# Reading an antibody interface on CutA

An aspartate in a loop of CutA, a divalent-cation tolerance protein from Pseudomonadota, sits among the heavy-chain loops of an antibody Fv. Around it, the site takes in aromatic side chains and stretches of helix.

Target sequence: MSNYKLLYITCGSKLEANKIGKFLVKNKLAACTNIIPNIQSIFKWNNKVKSSKEYILIGKTQKKNIKKIIKSVKSQHSYDCPCILFFNIHSGSNTFLKWISNNS

Starting design: VH: EVQLVESGGGLVQPKGSLKLSCATSGFTFSQYPMHWVRQAPGKDLEWVARIKSKPSDYATYYAASVKDRITISRDDSQSMLYLEMNSLRSEDTAMYYCVRAPSHRNNNVLGFWGQGTTLTVSS VL: EIQMTQTTSSLSASLGDRVTISCRASQDIEGQVNWYQQQPDGAVKLLIYYAKKLFSGVPSRFSGSGSGTDYSLTITNLEQEDIATYFCQQMFGASLTFGGGTKLEIK

Predicted structure:
Amino acid sequence: MSNYKLLYITCGSKLEANKIGKFLVKNKLAACTNIIPNIQSIFKWNNKVKSSKEYILIGKTQKKNIKKIIKSVKSQHSYDCPCILFFNIHSGSNTFLKWISNNS
Amino acid sequence: EVQLVESGGGLVQPKGSLKLSCATSGFTFSQYPMHWVRQAPGKDLEWVARIKSKPSDYATYYAASVKDRITISRDDSQSMLYLEMNSLRSEDTAMYYCVRAPSHRNNNVLGFWGQGTTLTVSS
Amino acid sequence: EIQMTQTTSSLSASLGDRVTISCRASQDIEGQVNWYQQQPDGAVKLLIYYAKKLFSGVPSRFSGSGSGTDYSLTITNLEQEDIATYFCQQMFGASLTFGGGTKLEIK
């Protein structure tokens, strides 16, 4: 398992995705972030299937930042229980992986 | 109908303690983050604390001005929100409002407010 | 922490008028602002959230605008029940903070 992680956060608005994305980069908690706008989310709430418009915030980061990211995003996220997930980056170009290390 | 009814205010001496309560009804209390907001006489509204729901392990957040002296808590089985205050100071004199977010996705929007209960710390 | 400034502390207007209440943040808050009405008896209601979204049950004569550091609440066709104090509140930072309020009086 590499030390590099892909961060996955869902947000309720473009404004929120921008805010959290900028926060993570500014504090070197992610080397960079990307926003995928206008996704349709399907979920169960109060025993009913619901749909809503959301935004995905993607980040490139390191294993060492996981706890800080979870704590700081939870404190500012508009959701009571926000989706904050990490995926292993199996491999990538060496120069880009090094860039992630230098900027997170 | 969403209802939030604060109680437990009164007159307290400096360095004293008090526990405020908020009885809630008309919604599934356990699903919502809750807040306390206060207002000193003639002053601005001031956010005091927030407590999240069970899926977030009832995480709590406090304004810097009240950290270490104030504890927000909840009892989902009784649909009650609490604010325990210790080492009271004159600047804690205020109307205290119980506040519910409008939804679990608008955590920091102060959607529904109670009528308030008054705490007076004698000088 | 982020400071919210409402420079106009009190405002007089006539029934039927249009008024605008201003709120300035100490930094860019990216639309993370809400507006509240406090009645003379102390009752508080949410009016506008996320700068521009009208809360359920609030009359359409209330509206919000602004971006960056500068935000406004506009009330058209003023009615007697609009006698109240109006507060902005930011939710961009870790702590929530309110402006100082603008008291609206009619006549």
């Amino acid at each position: 398992m590499s030390n590099y992680k892909l961060l996955y956060i869902t947000c309720g608005s473009k404004l929120e995705a921008n805010k959290i994305g900028k926060f993570l980069v500014k504090n070197k908690l992610a080397a960079c972030t990307n926003i995928i706008p206008n996704i349709q989310s399907i979920f169960k709430w109060n025993n009913k299937v619901k749909s809503s418009k959301e935004y995905i915030l993607i980040g490139k980061t390191q294993k060492k930042n996981i706890k800080k990211i979870i704590k700081s995003v939870k404190s500012q996220h508009s959701y009571d229980c926000p989706c904050i997930l990490f995926f292993n980056i199996h491999s990538g170009s060496n120069t880009f992986l090094k860039w992630i290390s230098n900027n997170s | 109908e969403v209802q939030l009814v604060e109680s437990g205010g009164g007159l307290v001496q400096p360095k004293g303690s008090l526990k405020l309560s908020c009885a809630t009804s008309g919604f599934t209390f356990s699903q919502y983050p809750m807040h306390w907001v206060r207002q000193a006489p003639g002053k601005d509204l001031e956010w005091v604390a927030r407590i999240k729901s069970k899926p977030s392990d009832y995480a709590t957040y406090y304004a810097a001005s009240v950290k270490d002296r104030i504890t927000i808590s909840r009892d989902d089985s009784q649909s009650m929100l609490y604010l325990e205050m210790n080492s009271l100071r004159s600047e804690d004199t205020a109307m205290y409002y119980c506040v519910r977010a409008p939804s679990h996705r608008n955590n920091n929007v102060l959607g529904f407010w109670g009528q308030g209960t008054t705490l007076t710390v004698s000088s | 922490e982020i400071q919210m400034t409402q420079t106009t502390s009190s405002l007089s207007a006539s029934l039927g008028d249009r008024v605008t209440i201003s709120c300035r943040a100490s930094q860019d808050i990216e639309g993370q602002v809400n507006w509240y009405q406090q009645q003379p008896d102390g009752a508080v209601k949410l009016l506008i959230y996320y700068a521009k979204k009208l809360f359920s049950g609030v009359p359409s004569r209330f509206s919000g605008s602004g971006s960056g550091t500068d935000y406004s609440l506009t009330i058209t066709n003023l009615e007697q029940e609009d006698i109240a104090t109006y507060f902005c509140q930011q939710m961009f930072g870790a702590s929530l903070t309110f402006g100082g309020g603008t008291k609206l009086e009619i006549k």

Every structure and outcome here is computed, and none has been checked by experiment. Numbering runs sequentially along each chain, not by an antibody scheme, and the aspartate is target D80. Heavy-chain and light-chain residues belong to the binder. Each variant is made from, and compared with, the best design so far.

## Around target D80 and W45

Heavy-chain P33, in CDR-H1, rests against target D80. What happens when P33M replaces its ring with a long, flexible side chain?

Prediction: The variant ranks far lower and is set aside. It cannot be placed on the target with confidence, so its contacts are unknown. The space beside D80 may suit only a compact residue, or proline may hold the loop in shape.

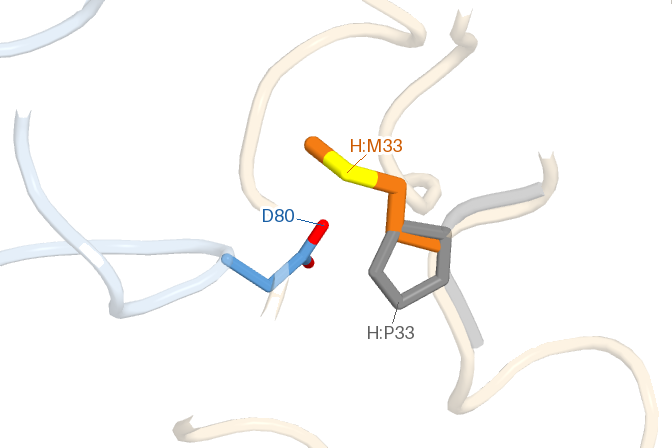
Heavy-chain P33M, with the old side chain in gray, the new one in orange and target D80 in blue. Each close-up shows one of several predicted models, with close polar atoms joined by dashes; the text goes by what most predictions agree on, which may be fewer bonds.

In the same loop, heavy-chain Q31 lies against target W45 and hydrogen-bonds to target N46. How does Q31K, which adds a positive charge, fare?

Prediction: The substitution is predicted to be harmless but no help, so Q31 stays. Lysine keeps both interactions, probably because it too offers a hydrocarbon stem to the tryptophan and a hydrogen-bond donor at its tip.

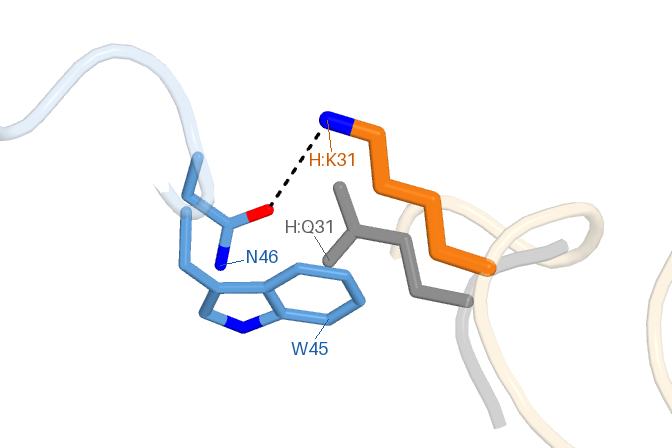
Heavy-chain Q31K beside target W45 and N46.

Heavy-chain S53, in CDR-H2, hydrogen-bonds to target D80 through both its backbone and its hydroxyl. What does S53D do?

Prediction: This variant is predicted to bind far more weakly, and serine is retained. No reliable arrangement of the complex emerges. A likely cause is that the new carboxylate repels D80 and cannot donate the hydrogen bond that the hydroxyl supplies.

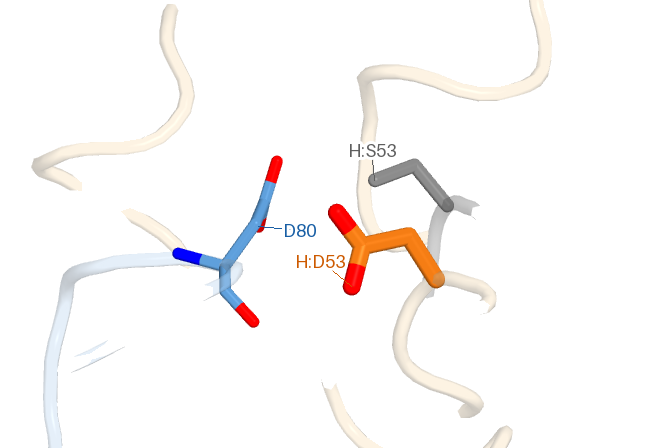
Heavy-chain S53D with target D80.

Back at heavy-chain P33, the substitution P33K puts a positive side chain where proline touches the negative target D80. How does it compare?

Prediction: P33K is predicted to be very harmful, leaving the starting design as the best so far. There is no trustworthy model of its contacts. Since methionine and lysine both fare badly, size or loop shape seems to matter more here than charge.

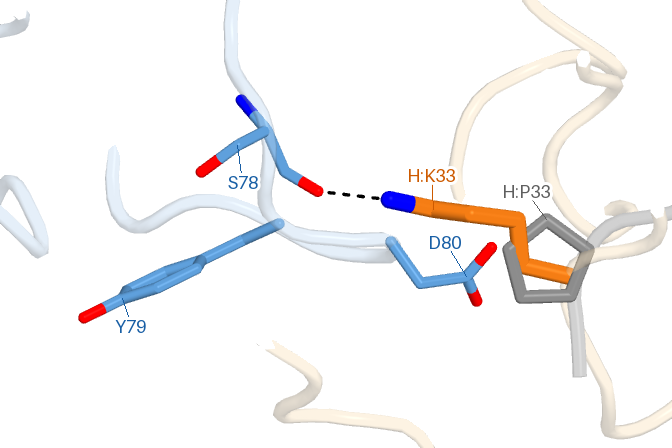
Heavy-chain P33K near target S78, Y79 and D80.

## Target S78 and its neighbours

Heavy-chain N107, in CDR-H3, sits against target S78, and their backbones share a hydrogen bond. What follows when N107V trades the amide for a branched hydrocarbon?

Prediction: The variant ranks higher and becomes the best design so far. Valine keeps the backbone bond and spreads its packing across target S78, Y79 and D80. Elsewhere, heavy-chain S56 gains a hydrogen bond to the D80 side chain, and light-chain A94 meets target S75. A compact nonpolar group plausibly fits this loop more snugly and lets other residues settle.

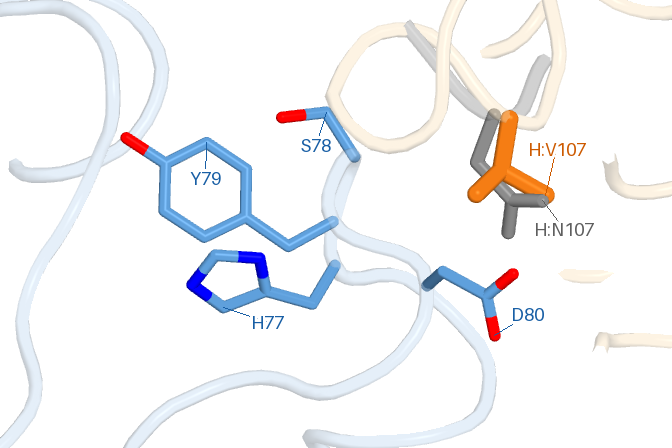
Heavy-chain N107V alongside target H77, S78, Y79 and D80.

Light-chain Y50, in CDR-L2, only grazes target S78. What is the effect of shrinking it with Y50S?

Prediction: Weaker binding is predicted, so the tyrosine stays. Serine makes no lasting contact with the target, while heavy-chain K52 gains a hydrogen bond to the backbone of target Y79. These contacts do not readily explain the drop; perhaps the ring supports neighbouring binder loops.

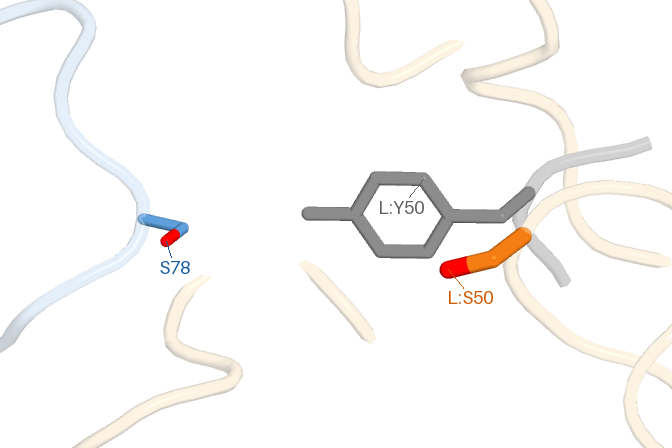
Light-chain Y50S with target S78.

Heavy-chain N108, in CDR-H3, makes only glancing contact with target S75. Where does N108L, similar in size but nonpolar, rank?

Prediction: It ranks higher, and N108L is carried forward with N107V. Leucine lies against target Q76. The light chain also engages more: its E30 packs against target K22, its Q32 hydrogen-bonds to the backbone of target L15, and its Y50 touches L15. Leucine may fill a gap in a way that seats the light chain closer to that helix.

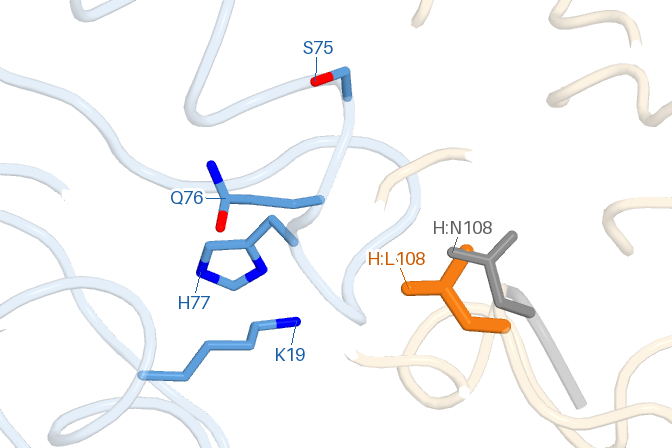
Heavy-chain N108L among target K19, S75, Q76 and H77.

## CDR-H2 and the target backbone

Heavy-chain R50 hydrogen-bonds to the backbone of target S75. What comes of R50Q, which is still polar but shorter and neutral?

Prediction: The substitution is predicted to be harmful and is not kept. Glutamine has no stable contact with the target. Heavy-chain Y61 gains packing against target K74, but heavy-chain S56 loses its bond to the target D80 side chain. Light-chain E30 also loses its packing against target K22, and light-chain Q32 its bond to target L15. Arginine's long reach may help position the whole Fv.

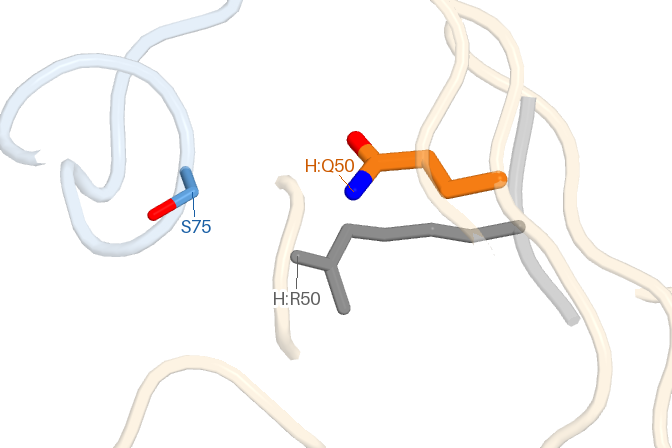
Heavy-chain R50Q near target S75.

Heavy-chain K52 leans on target D80 and hydrogen-bonds to the backbone at target K74 and D80. K52R keeps the charge but broadens the tip. What is the result?

Prediction: The variant ranks lower, so lysine remains. Arginine preserves those contacts and adds bonds to the backbone of target H77 and Y79, yet heavy-chain S56 loses its bond to the D80 side chain. The bulkier group may disturb the arrangement around D80. Extra hydrogen bonds at one position need not improve the interface as a whole.

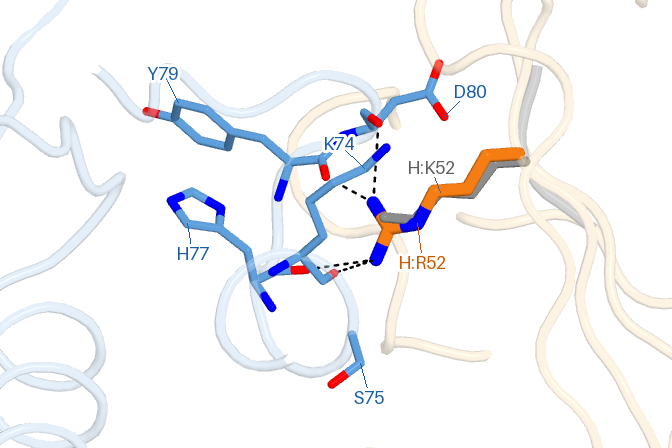
Heavy-chain K52R with target K74, S75, H77, Y79 and D80.

## The light chain and the helix around target K19

Light-chain Q32, in CDR-L1, now hydrogen-bonds to the backbone of target L15 and touches target K19. How does an aromatic ring, introduced by Q32F, perform there?

Prediction: This variant is predicted to bind more tightly and takes over as the best design so far. Phenylalanine gives up the hydrogen bond and lies across target L15, E16 and K19. Light-chain E30 and Y50 lose their packing against target K22 and L15, respectively. The ring probably more than compensates by covering the leucine and the hydrocarbon stems of its charged neighbours.

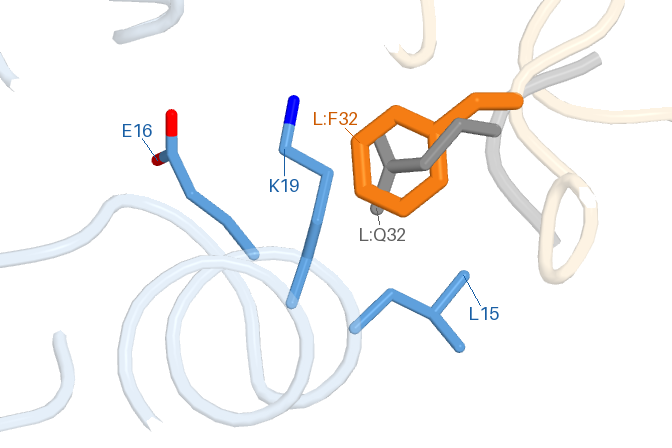
Light-chain Q32F beside target L15, E16 and K19.

Light-chain G93, in CDR-L3, has no consistent contact with the target. What does giving it a side chain through G93T change?

Prediction: The ranking is about the same, and glycine is left in place. Threonine finds no steady partner on the target either, which suggests that this position contributes little directly.

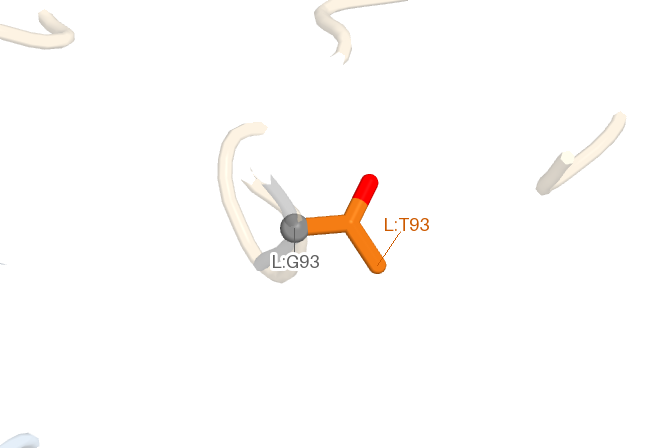
Light-chain G93T, with no target residue near enough to be drawn.

Light-chain E30, in CDR-L1, forms a salt bridge with target K22. What happens when E30Y brings an aromatic ring to this position?

Prediction: E30Y is predicted to be harmful, and glutamate stays. Tyrosine merely brushes target L15 and K22. It apparently gives up the charge pair without finding enough surface to cover in return.

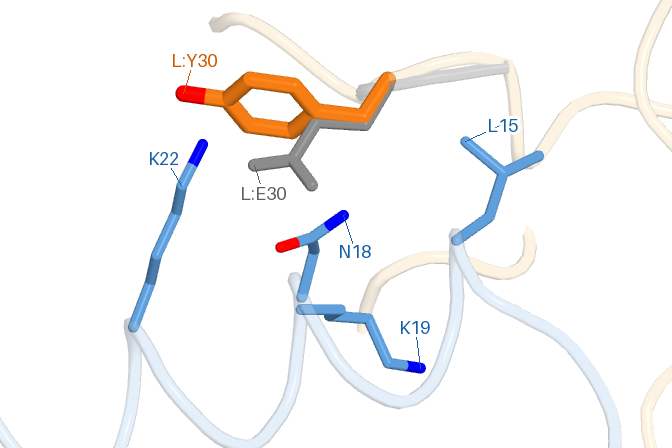
Light-chain E30Y near target L15, N18, K19 and K22.

## Heavy-chain contacts with target S75 and the aromatic residues

Heavy-chain R50 still donates its hydrogen bond to the backbone of target S75. How does R50F, large and nonpolar, compare?

Prediction: It ranks lower and is dropped. Phenylalanine does not hold contact with the target, and light-chain A94 loses its packing against S75. Together with R50Q, this suggests that the position needs both length and a hydrogen-bond donor.

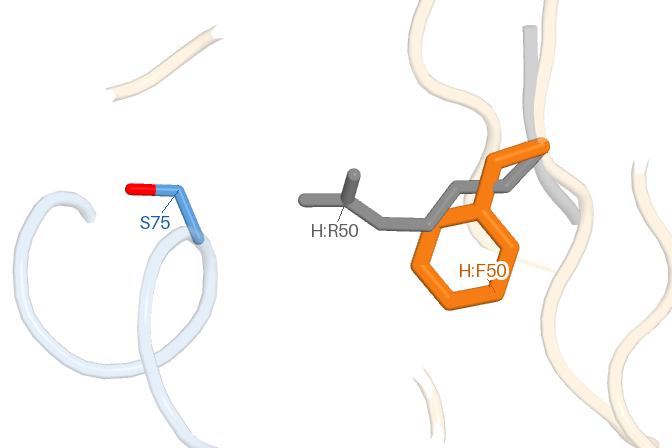
Heavy-chain R50F with target S75.

Heavy-chain R105, in CDR-H3, lies against target F43 and Y79, hydrogen-bonds to target S52 and forms a salt bridge with target E54. Its backbone also bonds to target S78. What does R105K do?

Prediction: The substitution is predicted to be harmless, though with no gain it is not adopted. Lysine retains only the backbone bond to S78 and the packing against Y79. The lost contacts would suggest a penalty, so they may count for less than they appear to.

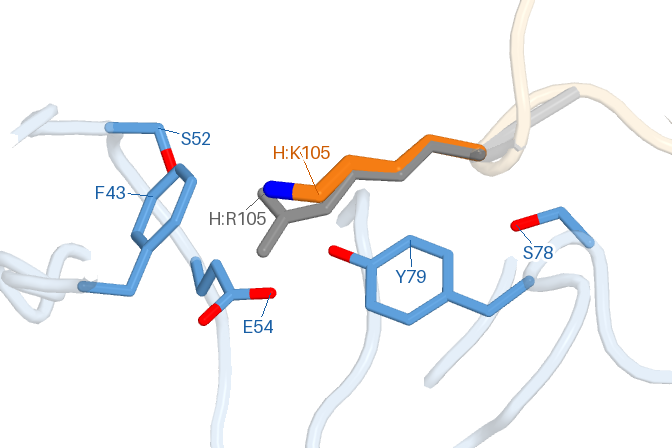
Heavy-chain R105K among target F43, S52, E54, S78 and Y79.

Next door, heavy-chain H104 rests on target W45 while its backbone bonds to that of target D80. What follows from removing the ring with H104S?

Prediction: The variant ranks about level with the best design so far, which keeps its histidine. Serine preserves the backbone bond but loses the W45 contact, and heavy-chain P55 no longer packs against target C81. The backbone seems to be the more important part of this residue.

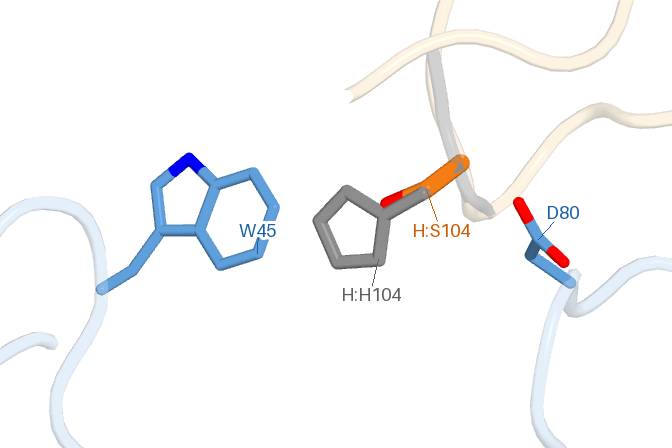
Heavy-chain H104S beside target W45 and D80.

## The whole interface

The best design overall combines heavy-chain N107V and N108L with light-chain Q32F. It ranks far higher than the starting design, and its interface is modelled with confidence.

Final design: VH: EVQLVESGGGLVQPKGSLKLSCATSGFTFSQYPMHWVRQAPGKDLEWVARIKSKPSDYATYYAASVKDRITISRDDSQSMLYLEMNSLRSEDTAMYYCVRAPSHRNVLVLGFWGQGTTLTVSS VL: EIQMTQTTSSLSASLGDRVTISCRASQDIEGFVNWYQQQPDGAVKLLIYYAKKLFSGVPSRFSGSGSGTDYSLTITNLEQEDIATYFCQQMFGASLTFGGGTKLEIK

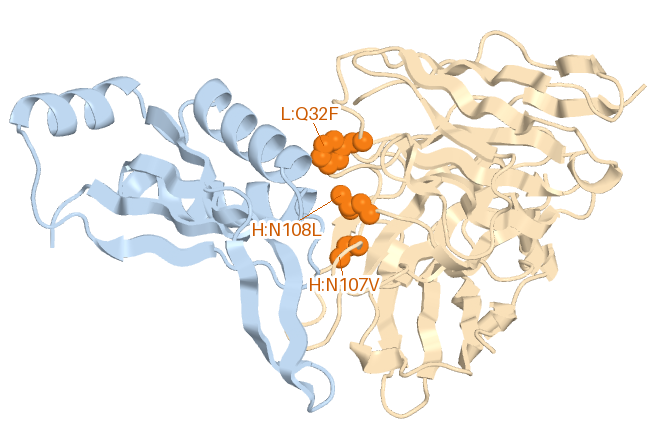
The final complex, with the target in pale blue, the binder in pale orange and the side chains that differ from the start as orange spheres.

Around target D80, the predictions favor a close fit rich in hydrogen-bond donors: compact proline at heavy-chain 33, lysine at 52 and a small hydroxyl at 53, with heavy-chain S56 also bonding to the aspartate. They favor arginine at heavy-chain 50 to reach the backbone of target S75, and an acidic residue at light-chain 30 to pair with target K22.

CDR-H3 holds the target loop from S78 to D80 through backbone hydrogen bonds, and it tolerates serine at heavy-chain 104 or lysine at 105. The predicted gains come from nonpolar side chains with a surface to cover: valine at heavy-chain 107, leucine at heavy-chain 108 and phenylalanine at light-chain 32.

The predictions weigh most heavily against long side chains at heavy-chain 33 and a negative charge at heavy-chain 53. They also disfavor enlarging heavy-chain K52, trimming light-chain Y50 to serine, and giving up the polar contacts of heavy-chain R50 or light-chain E30.